The target is a YqzG/YhdC family protein from Alicyclobacillus. Its modelled binding site combines a helical surface with neighbouring strands and loops, and the binder is a nanobody (VHH).

Target: MGGAGPGRTPGPRDPGPRSAASRPRRPAQRPYAKPEPAYAPWGRMAMRIVQNRYPNAAIVDYLHVGRRNLSATQAQETFKLWLRQGKQEFGVYVTITFNPKTQRVLRTDLRRTAR

Starting nanobody: QVQLVESGGGLVQAGGSLRLSCAVSGRTSDTHANGWFRQAPGKEREFVATILTDVGFPLYADSVKGRFTISRDTAKNMVFLQMNSLKIEDTALYYCAVREVPPGSGRFSLYRYDYWGQGTQVTVSS

Predicted complex (target, then binder):
Amino acid sequence: MGGAGPGRTPGPRDPGPRSAASRPRRPAQRPYAKPEPAYAPWGRMAMRIVQNRYPNAAIVDYLHVGRRNLSATQAQETFKLWLRQGKQEFGVYVTITFNPKTQRVLRTDLRRTAR
Amino acid sequence: QVQLVESGGGLVQAGGSLRLSCAVSGRTSDTHANGWFRQAPGKEREFVATILTDVGFPLYADSVKGRFTISRDTAKNMVFLQMNSLKIEDTALYYCAVREVPPGSGRFSLYRYDYWGQGTQVTVSS
């Protein structure tokens, strides 16, 4: 079945925007290209978190559930990932809580679901 | 509405490389995923790789992980599959596919794609 792609080793914590290893900023908008959505760096982080947590499972699809703004210093992005491990399939909700001013990750929460 | 044209297939020796291209025309703002699939004679079509367009994240079948790389040129609306260290079992008709609109509630699947190309043949010889 499908699986996680080769490439960068994901980590549970993204460094600040000045680090070479940090989440890349979106490129400046061009006439022929659309900018990535604001949730995209968090979505990539969610993929890496799940790959690290479930190394024997394959991510087979995903959904950006949405963003919640809790305060000026706390926001949440939630993703639902669908995984396949052998004969089993299951979902994982990944909620990333971060400071939207600094883009620093404050907490990540995973919740497994059958649906 | 969406049209897909694959190119870059051919005959290559085992251990060699090929790069497949897929030109995607028509409405692309609703694209959720770009994928590559393959079908060998007498076998079911199987998933090879996908790139999730909103996050730019690639996903691969276990059989190609580490050997194949999917990528996308959004300015040219092109999708590529770089295939390295090719094996005889990689011989197949390779299809480019597009999934529009994000999945709704319910079960997700890498095999639910809305538009498909006609395929480009890859033949790996010993």
């Amino acid at each position: 079945m499908g699986g996680a792609g080769p490439g960068r080793t994901p980590g549970p914590r993204d460094p600040g925007p000045r680090s070479a290893a940090s989440r890349p900023r979106r490129p400046a908008q061009r006439p022929y290209a659309k900018p990535e959505p604001a949730y995209a760096p968090w979505g990539r982080m969610a993929m890496r978190i799940v790959q690290n947590r479930y190394p024997n499972a394959a991510i087979v699809d995903y959904l950006h559930v949405g963003r919640r703004n809790l305060s000026a210093t706390q926001a949440q992005e939630t993703f639902k990932l669908w995984l396949r491990q052998g004969k089993q399939e299951f979902g994982v909700y990944v909620t990333i809580t971060f400071n939207p001013k600094t883009q620093r990750v404050l907490r990540t929460d995973l919740r497994r679901t059958a649906r | 509405q969406v049209q897909l044209v694959e190119s870059g297939g051919g005959l290559v020796q085992a251990g060699g490389s090929l790069r497949l291209s897929c030109a995607v025309s028509g409405r692309t703002s609703d694209t959720h995923a770009n994928g590559w699939f393959r079908q060998a004679p007498g076998k079911e079509r199987e998933f090879v790789a996908t790139i999730l367009t909103d996050v730019g994240f690639p996903l691969y079948a276990d059989s190609v992980k580490g050997r194949f790389t999917i990528s996308r040129d959004t300015a040219k609306n092109m999708v590529f599959l770089q295939m390295n260290s090719l094996k005889i079992e990689d011989t197949a008709l390779y299809y480019c596919a597009v999934r529009e609109v994000p999945p709704g509630s319910g079960r997700f699947s890498l095999y639910r794609y809305d538009y498909w190309g006609q395929g480009t043949q890859v033949t790996v010889s010993s």

Numbering is sequential along each chain and follows no antibody scheme. All structures are computed, and each outcome reflects a model's rating of the interface, with nothing measured.

At the start, binder CDR2 residues L52, D54, V55 and F57 cover target Y62 and a helical patch running from Y39 to Q51. In CDR3, R99 forms a salt bridge with target D61, and F108 lies against the strands. Each mutant carries one swap in the binder and is compared with the baseline, the best design so far.

## Mutant 1: V55A

V55A trims a CDR2 valine that touches target A40, G43 and Y62 and makes a backbone hydrogen bond to R44. The predicted loss is large, and valine stays. The mutant cannot be placed reliably on the target, so its contacts are unknown. Alanine is probably too small to fill the space between the helix and Y62.

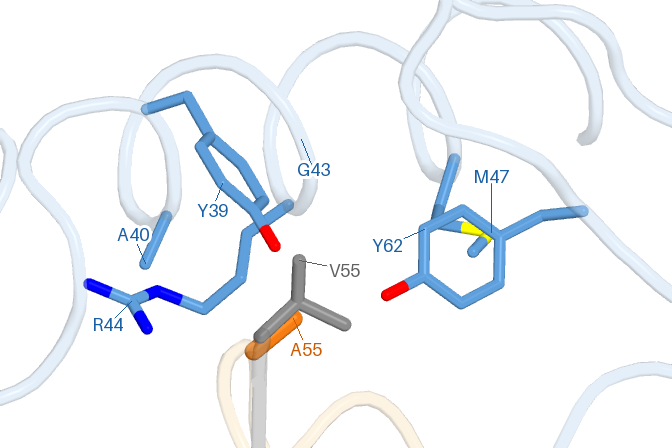
V55A laid onto the baseline pose near target A40, G43, R44 and Y62, with the old side chain gray, the new one orange and target residues blue. Each close-up shows one of several predicted models, with close polar atoms joined by dashes; only those that persist from model to model count as bonds in the text.

## Mutant 2: L52F

L52F puts a ring in place of a CDR2 leucine that contacts target Y62. The mutant ranks better and becomes the baseline. F52 keeps Y62 and reaches target M47 and D61. As the pose shifts, binder H32 gains a hydrogen bond to D61 and binder Y111 meets target R84. The broad ring likely spans helix and strand better than leucine.

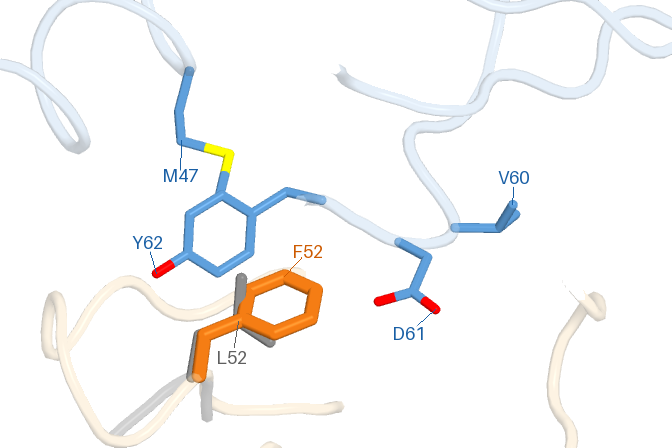
L52F with target M47, V60, D61 and Y62.

## Mutant 3: G104L

G104L adds a side chain to a CDR3 glycine that only grazes target L63. The swap is predicted to be neutral and is not kept. L104 finds no lasting partner, and binder Y111 leaves target R84. A hydrophobic group presumably offers little with nothing to bury against.

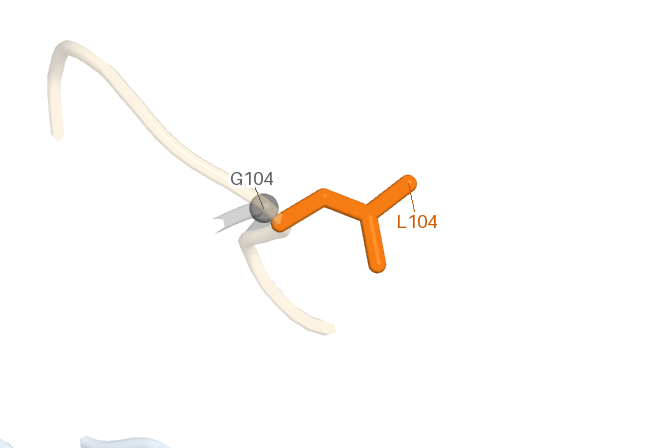
G104L, with no target residue near enough to draw.

## Mutant 4: R112E

R112E reverses the charge of a CDR3 residue with no consistent target contact. The ranking is about level, so the baseline stands. E112 also stays clear of the target, though the pose moves and binder Y111 loses target V60. This charge seems too far from the interface to matter.

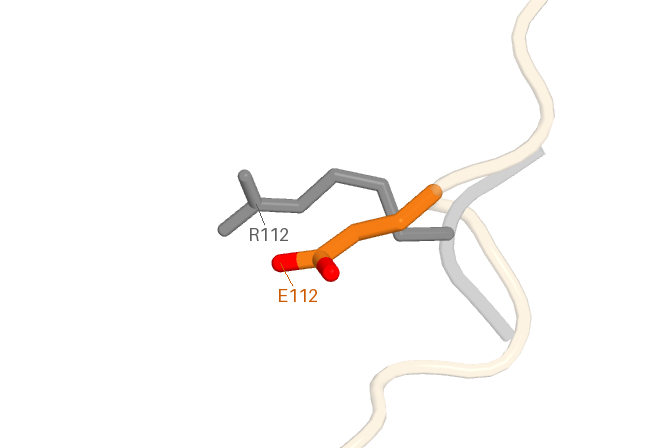
R112E, with no target residue within drawing range.

## Mutant 5: F57I

F57I replaces a CDR2 ring lying along target R44, M47, R48 and Q51. It ranks worse, and F57 is retained. Isoleucine reaches only R44 and M47. In the shifted pose, binder L59 gains target V60, but binder H32 loses its hydrogen bond to target D61, binder P103 leaves D61, and binder V55 leaves target Y39. The ring's reach along the helix probably helps seat the whole nanobody.

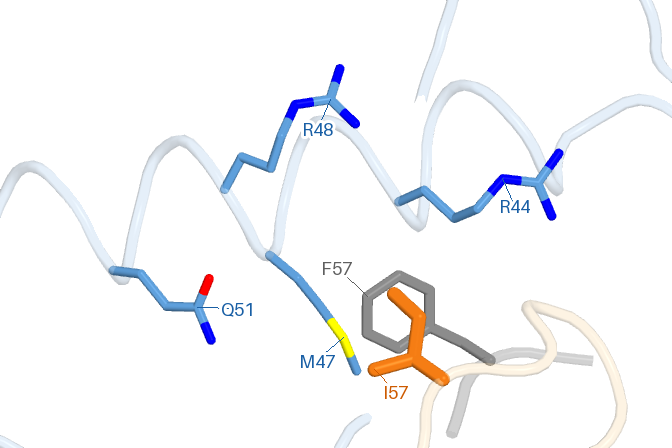
F57I beside target R44, M47, R48 and Q51.

## Mutant 6: F52I

F52I exchanges the ring against target M47, D61 and Y62 for a branched aliphatic chain. The result is a large predicted loss, and the swap is dropped. I52 holds only Y62. The binder moves, breaking the hydrogen bond from its D54 to Y62 and separating its V55 and Y111 from target Y39 and V60, respectively. Poorer filling at 52 appears to unsettle the neighbours too.

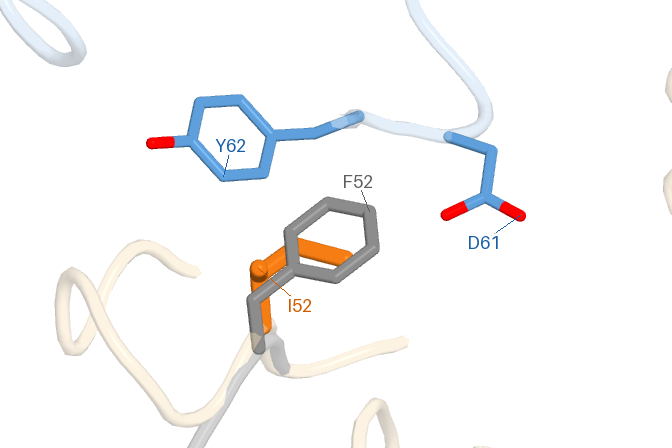
F52I near target D61 and Y62, with the old binder laid onto the new pose.

## Mutant 7: D54F

D54F replaces a CDR2 aspartate that rests against target Y39 and Y62 and hydrogen bonds to them. This mutant ranks far worse, so D54 stays. F54 touches only target P37. In the altered pose, binder V55 trades target A40 for M47, and binder L110 picks up target R84 while binder Y111 loses both R84 and V60. A phenyl ring cannot replace a carboxylate as a partner for tyrosine hydroxyls, which likely explains the loss.

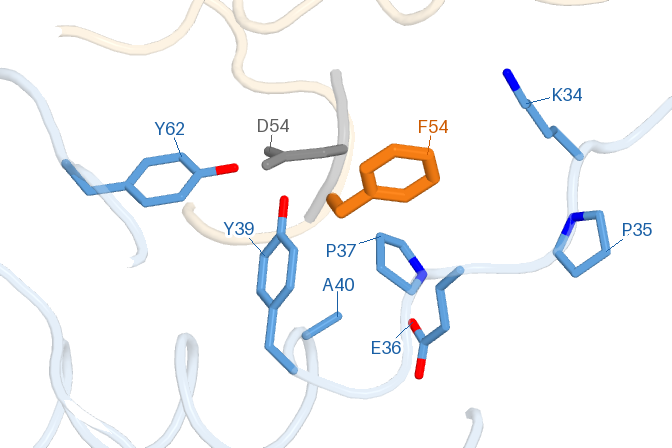
D54F with target K34, P37, Y39 and Y62.

## Mutant 8: F52W

F52W enlarges the ring that contacts target M47, D61 and Y62. It is predicted to be deleterious and is set aside. W52 keeps those partners and adds target V60, which binder Y111 gives up. The contacts do not clearly explain the loss, although the indole may be too bulky to sit as comfortably.

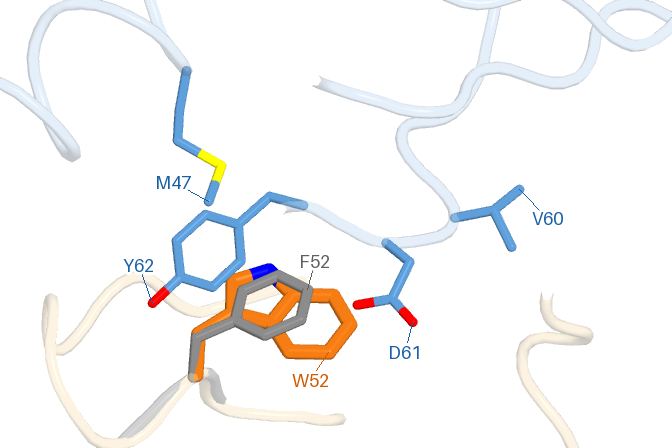
F52W among target M47, V60, D61 and Y62.

## Mutant 9: S105G

S105G removes the side chain of a CDR3 serine that has a backbone hydrogen bond to target K80. Neither gain nor loss is predicted, and serine remains. The bond disappears, along with the contacts of binder V55 with target Y39 and of binder Y111 with target V60 and R84. These interactions apparently contribute little here.

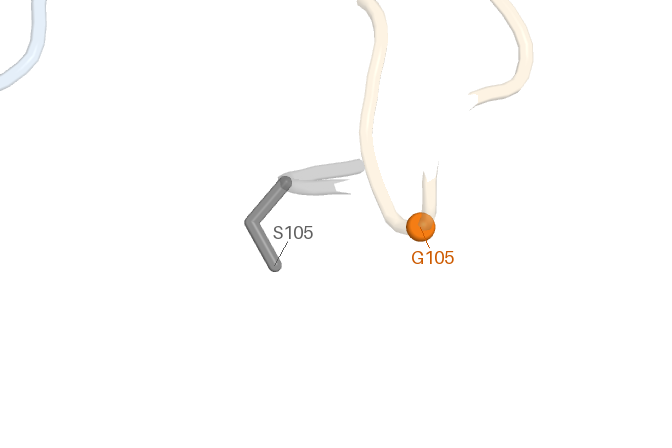
S105G with the old binder laid onto the new pose and no target residue close enough to show.

## Mutant 10: L110F

L110F introduces a ring at a CDR3 leucine that touches target E89. It ranks about the same and is not carried forward. F110 keeps E89 and adds target V60 and W82, while binder Y111 loses target R84. The changes may offset each other, or packing here may simply count for little.

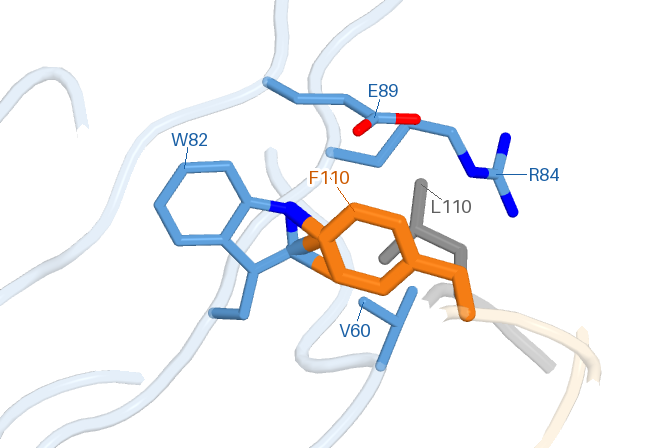
L110F with target V60, W82, R84 and E89.

## Mutant 11: L110Y

L110Y gives the same position, next to target E89, a ring with a hydroxyl. The prediction is again neutral, leaving L110 in place. Y110 contacts target V60 instead, and the pose shifts, parting binder V55 from target Y39 and binder Y111 from V60. Position 110 seems tolerant, since leucine, phenylalanine and tyrosine rank alike.

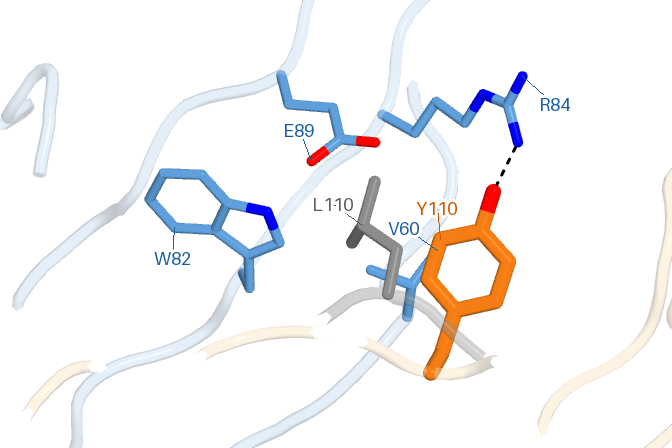
L110Y with target V60, W82, R84 and E89.

## Mutant 12: F52R

F52R places a positive charge where the ring meets target M47, D61 and Y62. The swap is predicted to be strongly deleterious and is discarded. No dependable pose emerges. Despite the acidic D61 nearby, this spot probably calls for nonpolar packing and makes a charge costly to bury.

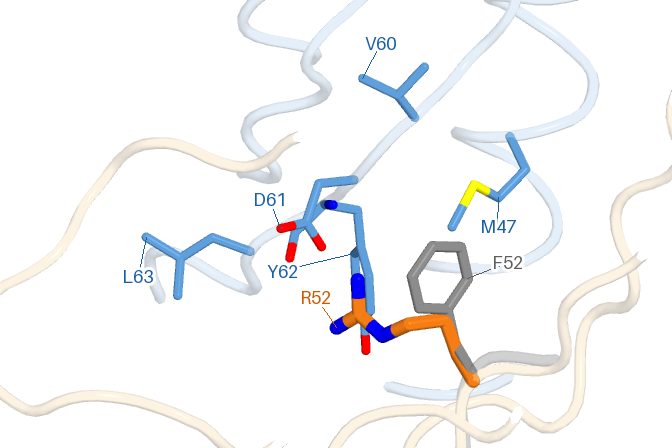
F52R laid onto the baseline pose near target M47, D61 and Y62.

## Mutant 13: V55I

V55I adds a carbon to the valine that now touches target Y39, A40 and Y62 and has a backbone hydrogen bond to R44. This is a predicted gain, and the mutant becomes the baseline. I55 preserves those interactions and adds target G43 and M47, while the pose adjusts and binder Y111 leaves target R84. The longer chain likely fills the space against the helix more completely.

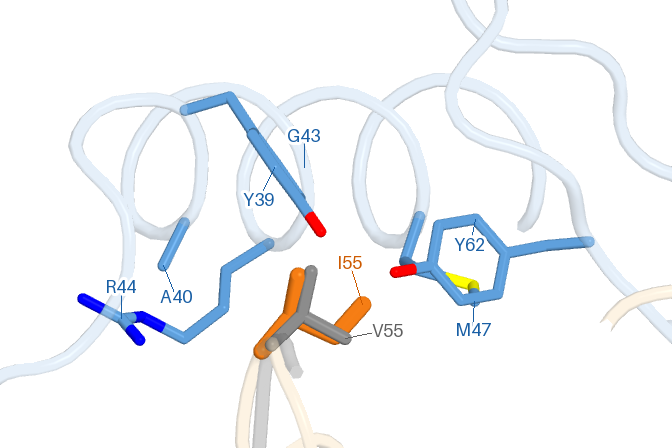
V55I among target Y39, A40, G43, R44, M47 and Y62.

## Mutant 14: P103S

P103S swaps a CDR3 proline resting on target D61 and Y62 for a small polar residue. It ranks worse, so proline is kept. The pose shifts, and S103 hydrogen bonds to D61 in place of the earlier packing. That bond probably cannot make up for proline's nonpolar surface or its stiffening of the loop.

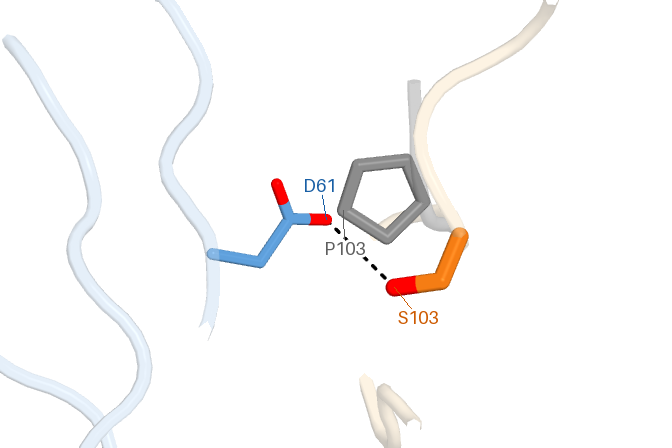
P103S beside target D61, with the old binder laid onto the new pose.

## Mutant 15: F52V

F52V shortens the side chain that spans target M47, D61 and Y62. A loss is predicted, and the baseline holds. V52 retains only Y62, and binder H32 loses its hydrogen bond to D61. The shifted pose brings binder F47 onto target V60, binder L59 onto target M47, and binder R107 near the like-charged target R115. As with isoleucine, the likely problem is too little reach toward the helix.

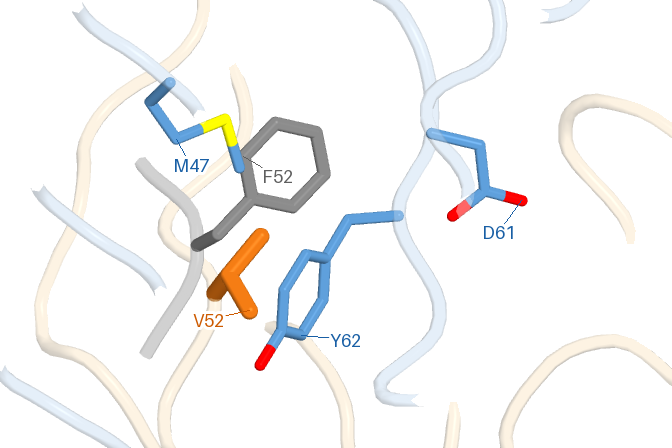
F52V with target M47, D61 and Y62.

## Mutant 16: I55K

I55K puts lysine at the position enclosed by target Y39, A40, G43, M47 and Y62, with its backbone hydrogen bond to R44. The mutant ranks far worse, and I55 stays. Its placement is too uncertain for contacts to be read. A long, charged chain presumably fits poorly in this snug, largely nonpolar space.

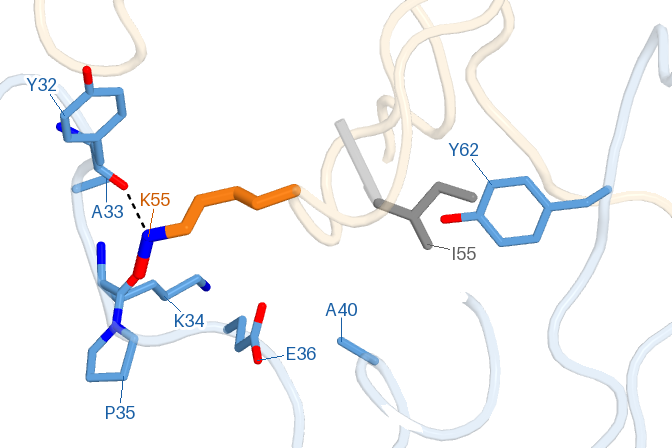
I55K with target Y32, K34, E36, A40 and Y62.

## Final design

The best design is mutant 13, which carries L52F and V55I. It ranks far better than the start, and its interface is predicted with confidence.

Final nanobody: QVQLVESGGGLVQAGGSLRLSCAVSGRTSDTHANGWFRQAPGKEREFVATIFTDIGFPLYADSVKGRFTISRDTAKNMVFLQMNSLKIEDTALYYCAVREVPPGSGRFSLYRYDYWGQGTQVTVSS

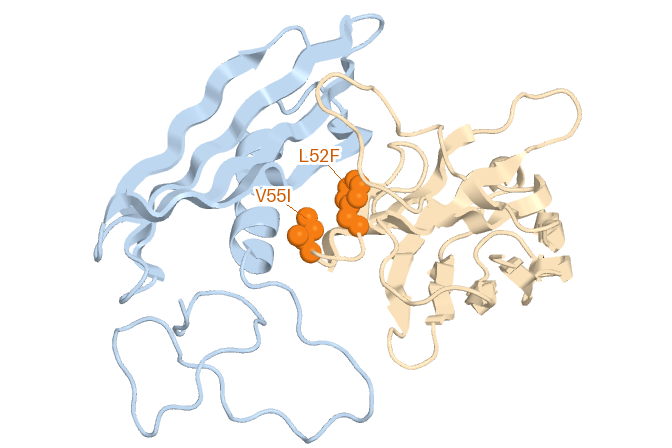
The final complex, with the target pale blue, the binder pale orange and the side chains changed by L52F and V55I as orange spheres.

## What the target wants

The predictions favor a CDR2 fitted closely around target Y62 and the helix bearing M47. Binder position 52 does best with phenylalanine, ahead of aliphatic chains, tryptophan and arginine. Position 55 prefers isoleucine to valine, with alanine far behind. Position 54 favors aspartate, hydrogen bonded to target Y39 and Y62, and position 57 favors a ring that reaches target R48 and Q51.

Around target D61, binder P103 is preferred to serine. The hydrogen bond from binder H32 and the salt bridge from binder R99 also appear there, and binder F108 meets target W82 and E89, but these residues are untested. The swaps tried at binder 104, 105, 110 and 112 make little predicted difference.

The predictions argue against positive charge or smaller side chains at 52 and 55, extra bulk at 52, a nonpolar ring at 54, and loss of the ring at 57.